Client: My target is a HIT domain-containing protein from Pseudomonadota. The site mixes aromatic and aliphatic side chains with charged residues and exposed loop backbone, so how does a binder cover the greasy parts without stranding the polar groups? My starting design is a helical minibinder of 92 residues.

Target sequence: MTDCFVCTKHKTLSPDLAMNIDGYNDFVVAHAPDRTADSTNLIGTLIIEPRVHVQNWSELNPQQAAQLWSLIGRVTGTLYAHSQIEHVYTWVFGDAVSHLHVWLMPRYKGTPREYWGIKVSEWPEAPKGGQVQMASFIKELNALTSKAETA

Starting binder: GELDKKLEKIIKVFPPKKRKMARQMLRQYQQMLRDAAQSDDEDDNYAMYFEINYLLFLIFADAMPAVKSDEDKREVDEEMRELDREYQRLRQ

Computed backbone of the complex, before any changes:
């Protein structure tokens, strides 16, 4: 299926918003995008997607499924290496966008309990920003990934 | 439901080959917004927020490179802000 906006995104995504992870070329790991030019996303919100258009978990073959779970674990580990992140939520919804996508949502140190879980992005004091801040965070994650690979 | 007449202006900025899919996704967005407005399940509303935002990004990110006029770019950006403000109000 060639009419998928996620498939199109994979061809046009700015490299500044994507993580570089060797061995996972069939997947894209990127910061969740802005809604507008001055949008304020929770920094560190990541989306992991297979490049192949599948709608849900049941459409992955065993090798794809194993790679996806391995990649989720590795990206989660990189997020935990960030000194200010205390927890990482993993969600799959699929209610609006049918191309399989996995959300990774950081909870920063100091997040009050009323903002734990699905509300984690609603804490007013949480780190938020636009494309400059998102690209900077991705650069930081790429540096952390490189250190882990060479340690 | 039915596509908002305001959103039809946005569809015109898409390449003709992509307009059918864009219209389908915008109709889906409108239905999700109506469903969220009728839901009293706060956790479901937050989950829908992530999906609606991603859908909205996908729709407009594909359109923006084709927009040649600075005036049209500002108009599309303002429509995106209006849609975001509407959804934020529904979550209050």
């Amino acid at each position: 299926m060639t009419d998928c906006f996620v498939c199109t995104k994979h061809k046009t995504l700015s490299p500044d918003l994507a993580m570089n992870i060797d061995g996972y070329n069939d997947f894209v790991v990127a910061h969740a995008p802005d809604r507008t030019a001055d949008s304020t996303n929770l920094i560190g919100t990541l989306i992991i997607e297979p490049r192949v258009h599948v709608q849900n978990w049941s459409e992955l073959n065993p090798q794809q499924a194993a790679q996806l779970w391995s990649l989720i674990g590795r990206v989660t580990g990189t997020l935990y290496a960030h000194s200010q992140i205390e927890h990482v939520y993993t969600w799959v919804f699929g209610d609006a966008v049918s191309h399989l996508h996995v959300w990774l949502m950081p909870r920063y140190k100091g997040t009050p309990r009323e903002y734990w879980g699905i509300k984690v992005s609603e804490w007013p004091e949480a780190p938020k920003g636009g494309q400059v801040q998102m690209a900077s965070f991705i650069k930081e994650l790429n540096a952390l990934t490189s250190k882990a690979e060479t340690a | 439901g039915e596509l908002d007449k305001k959103l039809e202006k946005i569809i015109k900025v898409f390449p003709p080959k992509k307009r059918k899919m864009a219209r389908q996704m915008l109709r889906q967005y409108q239905q999700m917004l109506r469903d969220a407005a009728q839901s009293d399940d706060e956790d479901d509303n937050y989950a829908m927020y992530f999906e609606i935002n991603y859908l909205l990004f996908l729709i407009f990110a594909d359109a923006m490179p084709a927009v040649k006029s600075d005036e049209d770019k500002r108009e599309v950006d303002e429509e995106m802000r209006e849609l975001d403000r509407e959804y934020q109000r529904l979550r209050q």

Consultant: We can judge each set of binder mutations against the best design so far. All structures and effects on binding here are computed, and none is measured.

Client: Is the binder improved by M48R/Y54Q? In its third helix, Met48 grazes target Asp95, while Tyr54 hydrogen-bonds to target Lys9 and Glu49 and nestles among Pro33, Ile47, Val97, His101 and Trp103.

Consultant: It appears not; predicted binding is far worse. No reliable bound arrangement emerges. Glutamine probably cannot replace a ring that fills a pocket while presenting a hydroxyl, though the new arginine may share the blame.

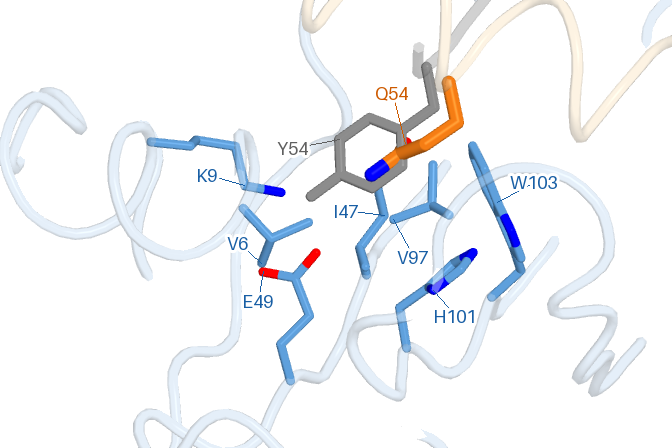
Y54Q near target Lys9, Glu49 and Trp103, with the old side chain gray, the new one orange and target residues blue. Dashes in these pictures mark polar contacts in a single prediction; the description keeps to bonds found in a majority of the models.

Client: What does M21Q/M25A do to binding? Both methionines, in the second helix, rest against target Phe5, and Met21 also touches Asp3.

Consultant: It strengthens predicted binding, and both mutations are kept. Gln21 hydrogen-bonds to target Thr2 and the Asp3 backbone, and both new residues still touch Phe5. An amide may suit this polar edge, enough to offset a few contacts lost elsewhere.

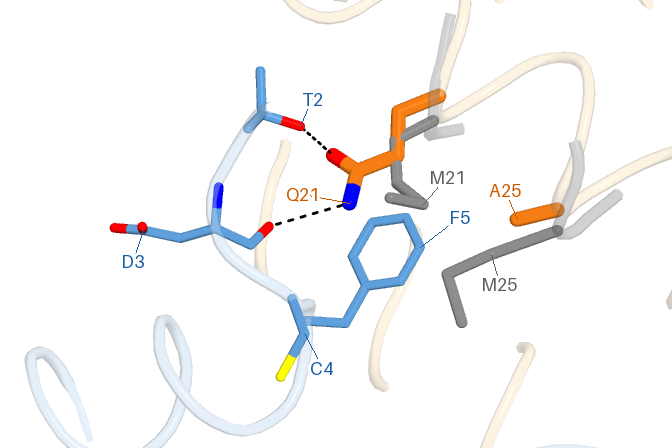
M21Q/M25A beside target Thr2, Asp3 and Phe5.

Client: I'm curious whether Y46H/F50M/F60Y holds the target more firmly. In the third helix, Tyr46 meets target Ile118, Lys119 and Glu122; Phe50 meets Trp91, Phe93, Trp103, Met105 and Ile118; and Phe60 has no steady partner.

Consultant: Yes, more firmly by prediction, so all three carry forward. His46 keeps the same neighbors, Met50 keeps all but Trp91, and Tyr60 brushes target Arg35. Flexible methionine may settle well into the aromatic patch, but the contacts don't clearly explain the gain.

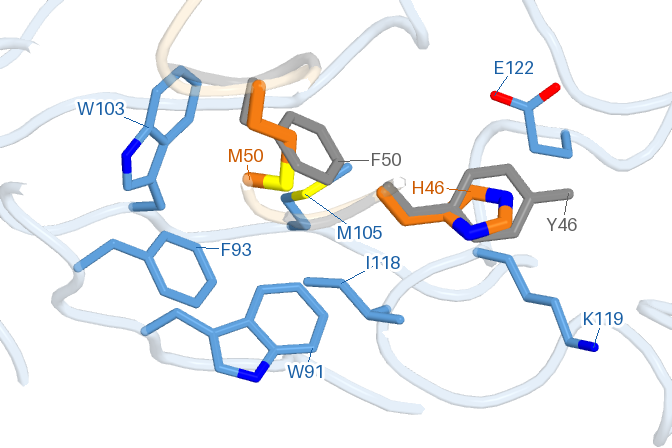
F50M and Y46H with target Phe93, Trp103, Ile118 and Glu122.

Client: Does Y60F/D84Q weaken the interaction? Tyr60 skims target Arg35, and Asp84, in the fourth helix, forms a salt bridge with it.

Consultant: Yes, the modelled interaction weakens. Phe60 still skims Arg35, but neutral Gln84 only brushes that loop. The lost charge pairing is the likelier cause, although the hydroxyl goes at the same time.

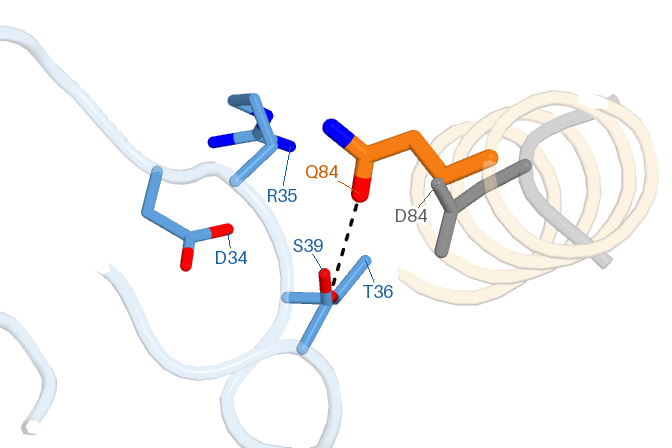
D84Q beside target Asp34, Arg35 and Thr36.

Client: Assuming M50F/L58N were built, would it beat the best design so far? Met50 occupies the aromatic patch, and Leu58, further along the third helix, contacts target Phe5, Val6, Lys9 and Val97.

Consultant: Probably not; it is expected to fall short. Phe50 regains target Trp91, while Asn58 hydrogen-bonds to Lys9 but gives up leucine's nonpolar contacts. That bond seems poor compensation for uncovering a greasy surface, though the reversal at 50 could also count.

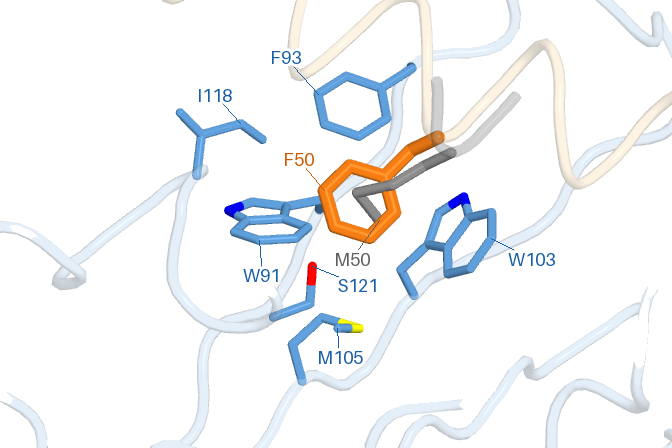
M50F among target Trp91, Phe93, Trp103 and Met105.

Client: Is the binder improved by A47I/E51D/N53Q? In the third helix, Ala47 touches target Phe93 and Ile118, and Asn53 touches Arg35. Glu51 hydrogen-bonds to the backbone of target Asp95, Ala96 and Val97, and to His101 and Trp103.

Consultant: It appears not; computed binding worsens greatly. Ile47 and Gln53 keep their predecessors' partners. Asp51 holds the backbone and His101 but loses Trp103 and its contact with Phe93. The shorter reach may matter, as may extra bulk at 47.

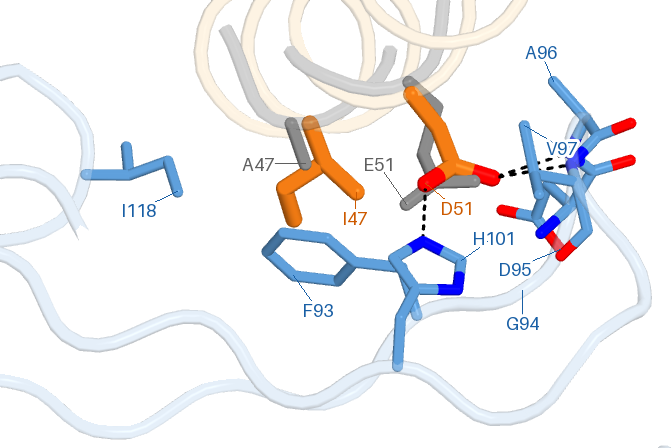
E51D and A47I near target Phe93, the Gly94 to Val97 loop and His101.

Client: What does L58M/D62L/R81V do to binding? Leu58 covers the patch around target Phe5 and Val97, Asp62 adjoins Phe5, and Arg81, in the fourth helix, pairs with target Asp38.

Consultant: It sharply weakens predicted binding. Met58 misses Val97, Leu62 touches Phe5 and Thr8, and Val81 cannot form the salt bridge. Binder Glu51 also loses its bond to the Val97 backbone. Added hydrophobicity apparently doesn't repay these losses.

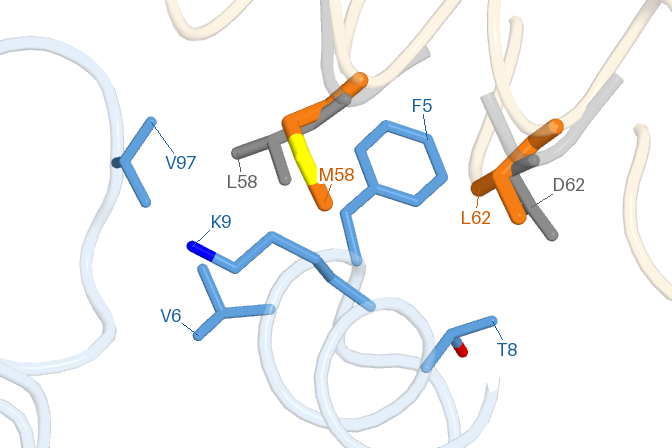
L58M and D62L around target Phe5, Thr8 and Val97.

Client: I'd appreciate your insight on whether N53L/F57H gives a firmer hold. Asn53 lies against target Arg35, and Phe57, a helical turn away, against Lys9 and Pro33.

Consultant: No, the modelled hold is less firm. Leu53 still meets Arg35, and His57 keeps Pro33 and trades Lys9 for a hydrogen bond to the Asp34 backbone. Binder His46 gains hydrogen bonds too, so the contacts leave the decline unexplained.

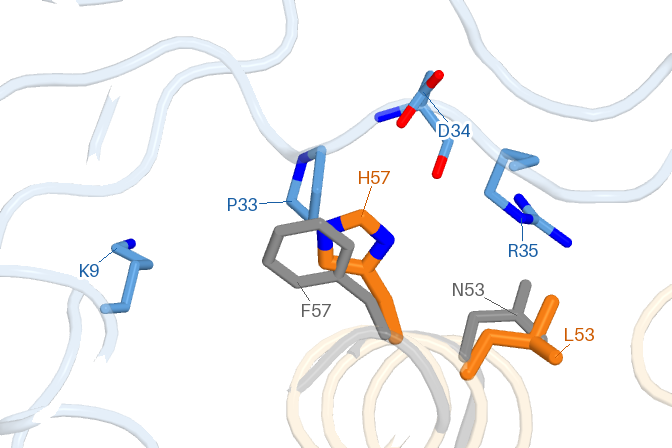
F57H and N53L by target Lys9, Pro33, Asp34 and Arg35.

Client: Does E51K/F57D/Y60V weaken the interaction? Glu51 binds the target's Asp95 to Val97 backbone, His101 and Trp103; Phe57 touches Lys9 and Pro33; and Tyr60 grazes Arg35.

Consultant: Yes, it is predicted to. Lys51 forms a salt bridge with Asp95 but abandons glutamate's hydrogen bonds. Asp57 bonds to the Arg35 backbone, and Val60 makes only glancing contact. Backbone NH groups need an acceptor, which lysine lacks, so that exchange plausibly contributes.

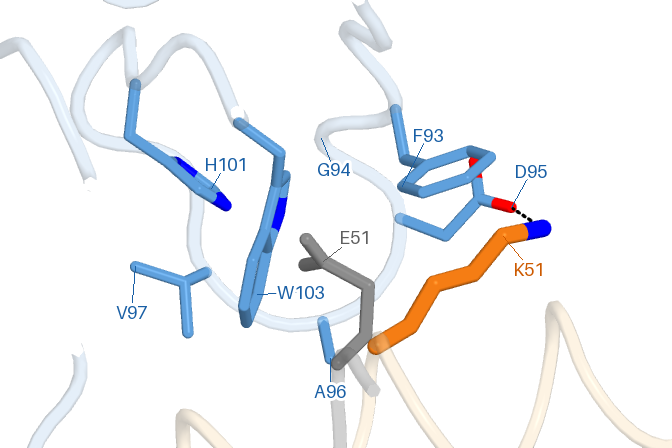
E51K with target Asp95, His101 and Trp103.

Client: If A47V/Y54W/L55M were made, would it beat the best design so far? Ala47 touches target Phe93 and Ile118, Tyr54 bonds to Lys9 and Glu49, and neighboring Leu55 rests on target Ala96.

Consultant: Probably not; it is expected to fall far short. Val47 keeps the same partners, and Met55 only skims Ala96 and Val97. Trp54 occupies the pocket without tyrosine's hydrogen bonds, and binder Glu51 loses its bond to Val97. This suggests that aromatic bulk alone is insufficient there.

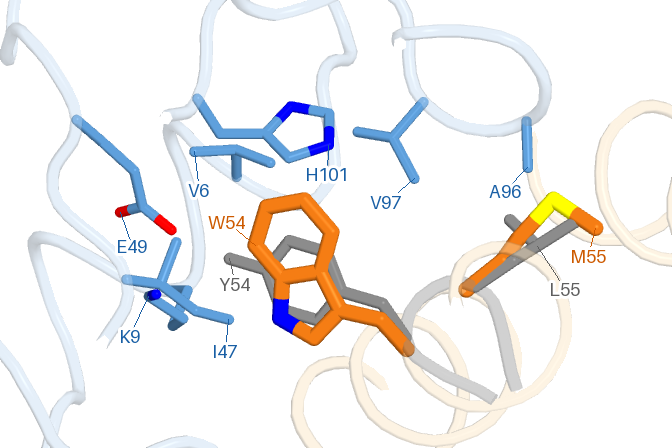
Y54W and L55M near target Lys9, Glu49, Ala96 and Val97.

Client: Is the binder improved by E51Q/L58G/R81K? Glu51 grips the target's Asp95 loop, Leu58 covers Phe5, Val6, Lys9 and Val97, and Arg81 pairs with Asp38.

Consultant: It appears not; modelled binding is much poorer. Lys81 preserves the salt bridge. Gln51 bonds to target Gly94 and Asp95 but no longer to His101 or Trp103, while Gly58 leaves its patch nearly bare, and binder Gln21 and Ala25 lose Phe5. Either disruption could be costly, and glycine may also loosen the helix.

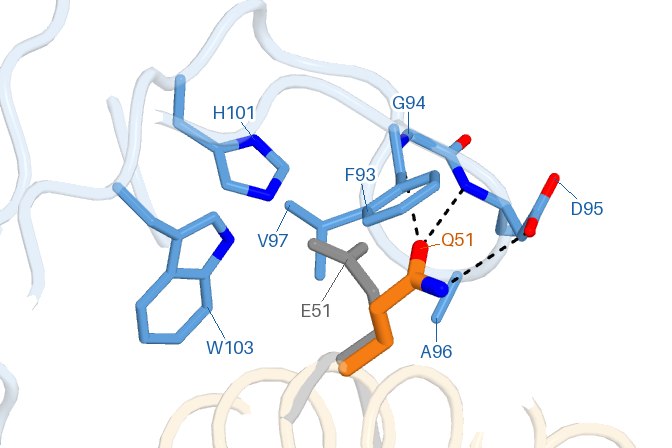
E51Q beside target Gly94, Asp95, His101 and Trp103.

Client: What does H46D/M80R do to binding? His46 meets target Ile118, Lys119 and Glu122, and Met80, in the fourth helix, just reaches Thr36.

Consultant: It weakens computed binding. Arg80 gains hydrogen bonds to the backbone of target Asp34 and Arg35, but Asp46 retains only Ile118 and brings a negative charge close to Glu122. Repulsion and lost coverage probably outweigh the new bonds.

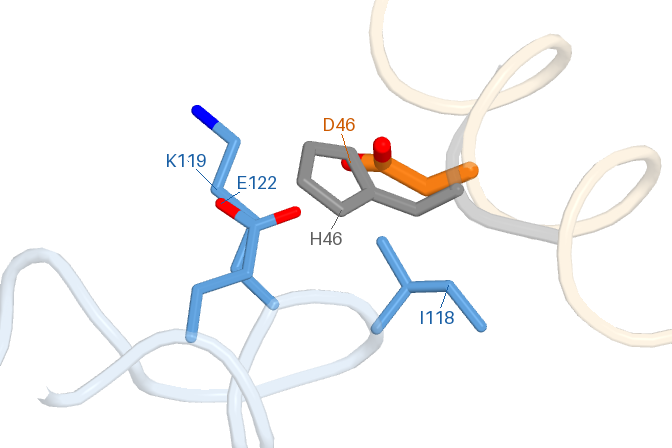
H46D near target Ile118, Lys119 and Glu122.

Client: I wonder whether E51S/I59F/Y60T leaves the target more firmly bound. Glu51 bonds to the target's Asp95 loop, His101 and Trp103; Ile59, in the same helix, touches Phe5; and Tyr60 brushes Arg35.

Consultant: No, far less firmly, according to the prediction. Ser51 hardly reaches the loop, Phe59 still touches Phe5, and Thr60 has no steady partner. Serine looks too short to maintain the hydrogen-bond network, the most evident loss here.

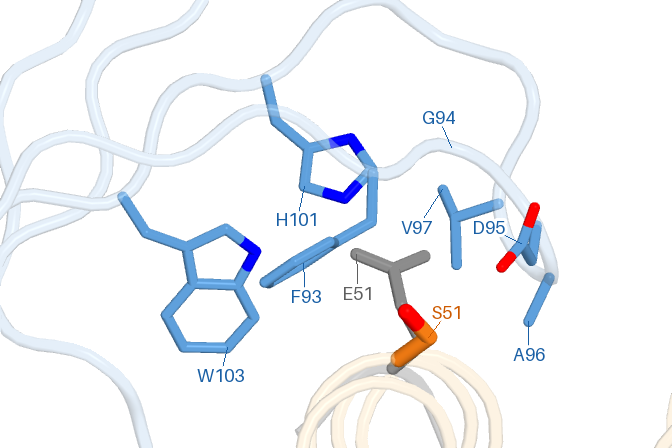
E51S with the target's Phe93 to Val97 stretch, His101 and Trp103.

Client: Does N53Q/L55H/D84K weaken the interaction? Asn53 touches target Arg35, Leu55 touches Ala96, and Asp84 forms a salt bridge with Arg35.

Consultant: Yes, severely in the model, and the binder shifts position. Gln53 now meets target Trp57, His55 bonds to the Thr90 backbone, and Lys84 to the backbone of Ser58 and Leu60. Lysine facing Arg35 and a polar ring against Ala96 could both disfavor the original placement.

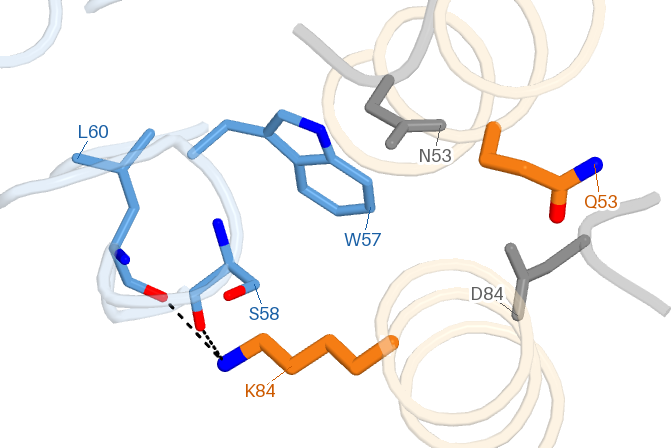
D84K and N53Q near target Trp57, Ser58 and Leu60, with the old binder laid onto the new pose.

Client: Assuming Q21N/L56K/L58R were built, would it beat the best design so far? Gln21 bonds to the target's Asp3 backbone and touches Phe5, Leu56 in the third helix grazes Arg35, and Leu58 contacts Phe5, Val6, Lys9 and Val97.

Consultant: Probably not; it is predicted to trail badly. The complex has no dependable geometry, so I can only infer a cause. Arg58 would put charge on a greasy patch beside target Lys9, and Lys56 would approach the similarly positive Arg35.

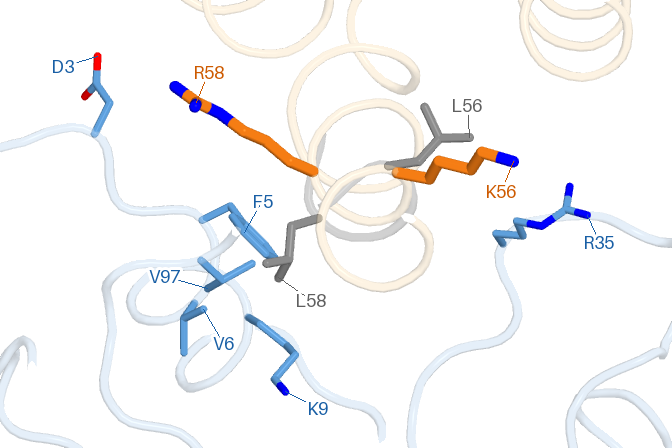
L58R and L56K with target Phe5, Lys9, Arg35 and Val97.

Client: Is the binder improved by N53A/F57A/D70P? Asn53 touches target Arg35, Phe57 touches Lys9 and Pro33, and Asp70, in the fourth helix, has no steady target contact.

Consultant: It appears so; predicted binding improves, and all three are kept. Ala53 still meets Arg35, Ala57 meets Pro33, and Pro70 stays clear. Binder Tyr60 now touches target Thr36 and hydrogen-bonds to the Ala37 backbone, while binder Phe14 regains Phe5. Small, helix-favoring alanines may let that loop sit closer, though proline could help by stiffening the binder.

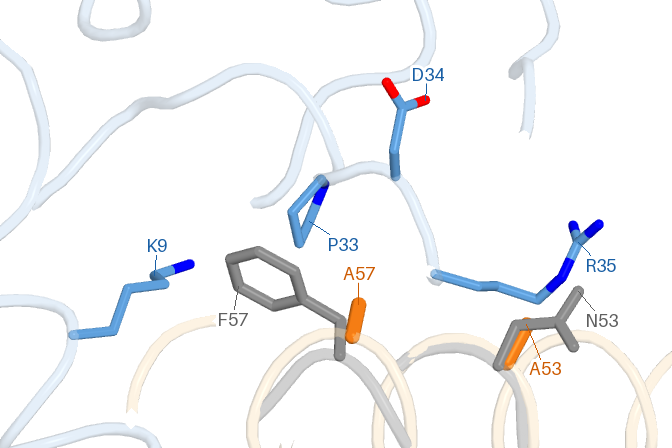
F57A and N53A beside target Lys9, Pro33 and Arg35.

Client: What does G1S/L55I/D62T do to binding? Gly1, at the binder's tip, has no steady partner, Leu55 rests on target Ala96, and Asp62 on Phe5.

Consultant: It greatly weakens modelled binding. Ser1 stays free, Ile55 keeps Ala96, Thr62 adds Thr8, and binder Glu51 stops nestling against Ala96. Such small contact changes explain little. Isoleucine and threonine both branch near the backbone and might strain the helix.

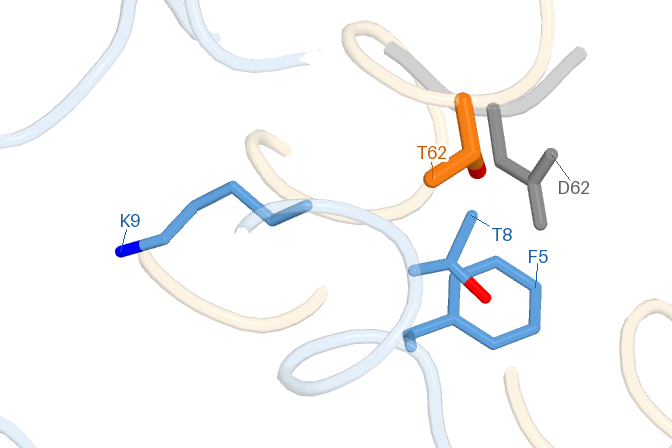
D62T by target Phe5, Thr8 and Lys9.

Client: I'm curious whether E51D/A53E/Y87N holds the target more firmly. Glu51 bonds to the target's Asp95 loop, His101 and Trp103, while Ala53 and the fourth helix's Tyr87 both touch Arg35.

Consultant: No, less firmly by prediction. Glu53 gains a salt bridge with Arg35, but Asn87 and binder Leu56 lose touch with it. Asp51 again keeps the backbone bonds and misses Trp103. The new charge pair seems not to cover those losses.

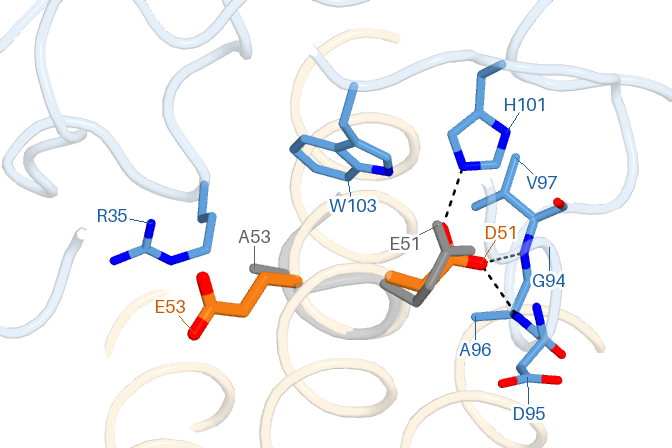
E51D and A53E with target Arg35, Asp95, His101 and Trp103.

Client: Which design comes out best overall?

Consultant: The one carrying M21Q/M25A/Y46H/F50M/N53A/F57A/F60Y/D70P. It is predicted to bind far better than the start, with a confidently modelled interface.

Final binder: GELDKKLEKIIKVFPPKKRKQARQALRQYQQMLRDAAQSDDEDDNHAMYMEIAYLLALIYADAMPAVKSPEDKREVDEEMRELDREYQRLRQ

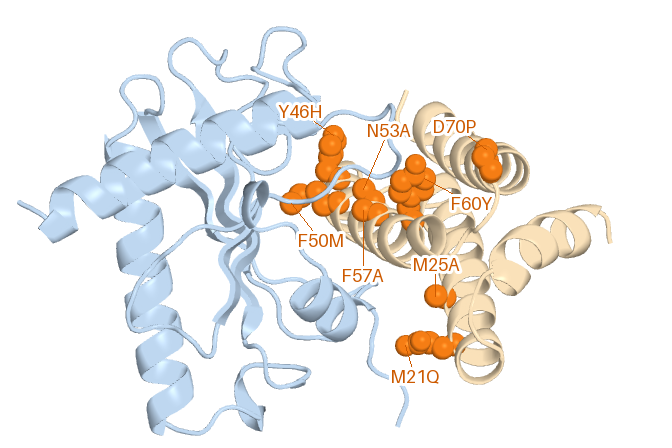
The final complex, with the target pale blue, the binder pale orange and side chains that differ from the start as orange spheres.

Client: So what does this target want from a binder?

Consultant: Every trial combines mutations, so individual preferences are inferences. The predictions favor a core on the binder's third helix: Glu51 accepting hydrogen bonds from the target's Asp95 to Val97 backbone, His101 and Trp103; Tyr54 filling its pocket while bonding to Lys9 and Glu49; and Leu58 covering Phe5, Val6 and Val97. Every variant that replaces one of these fares worse.

Around that core, they favor methionine at binder position 50 against the aromatic patch, histidine at 46, leucine at 55, glutamine at 21 and alanine at 25. Beside the target's Pro33 to Asp38 loop, they favor alanines at 53 and 57, tyrosine at 60, and the salt bridges from binder Asp84 to target Arg35 and binder Arg81 to target Asp38.

They disfavor positive charge near target Arg35 or Lys9, negative charge beside Glu122, and giving up the core's fit for a new hydrogen bond or salt bridge elsewhere.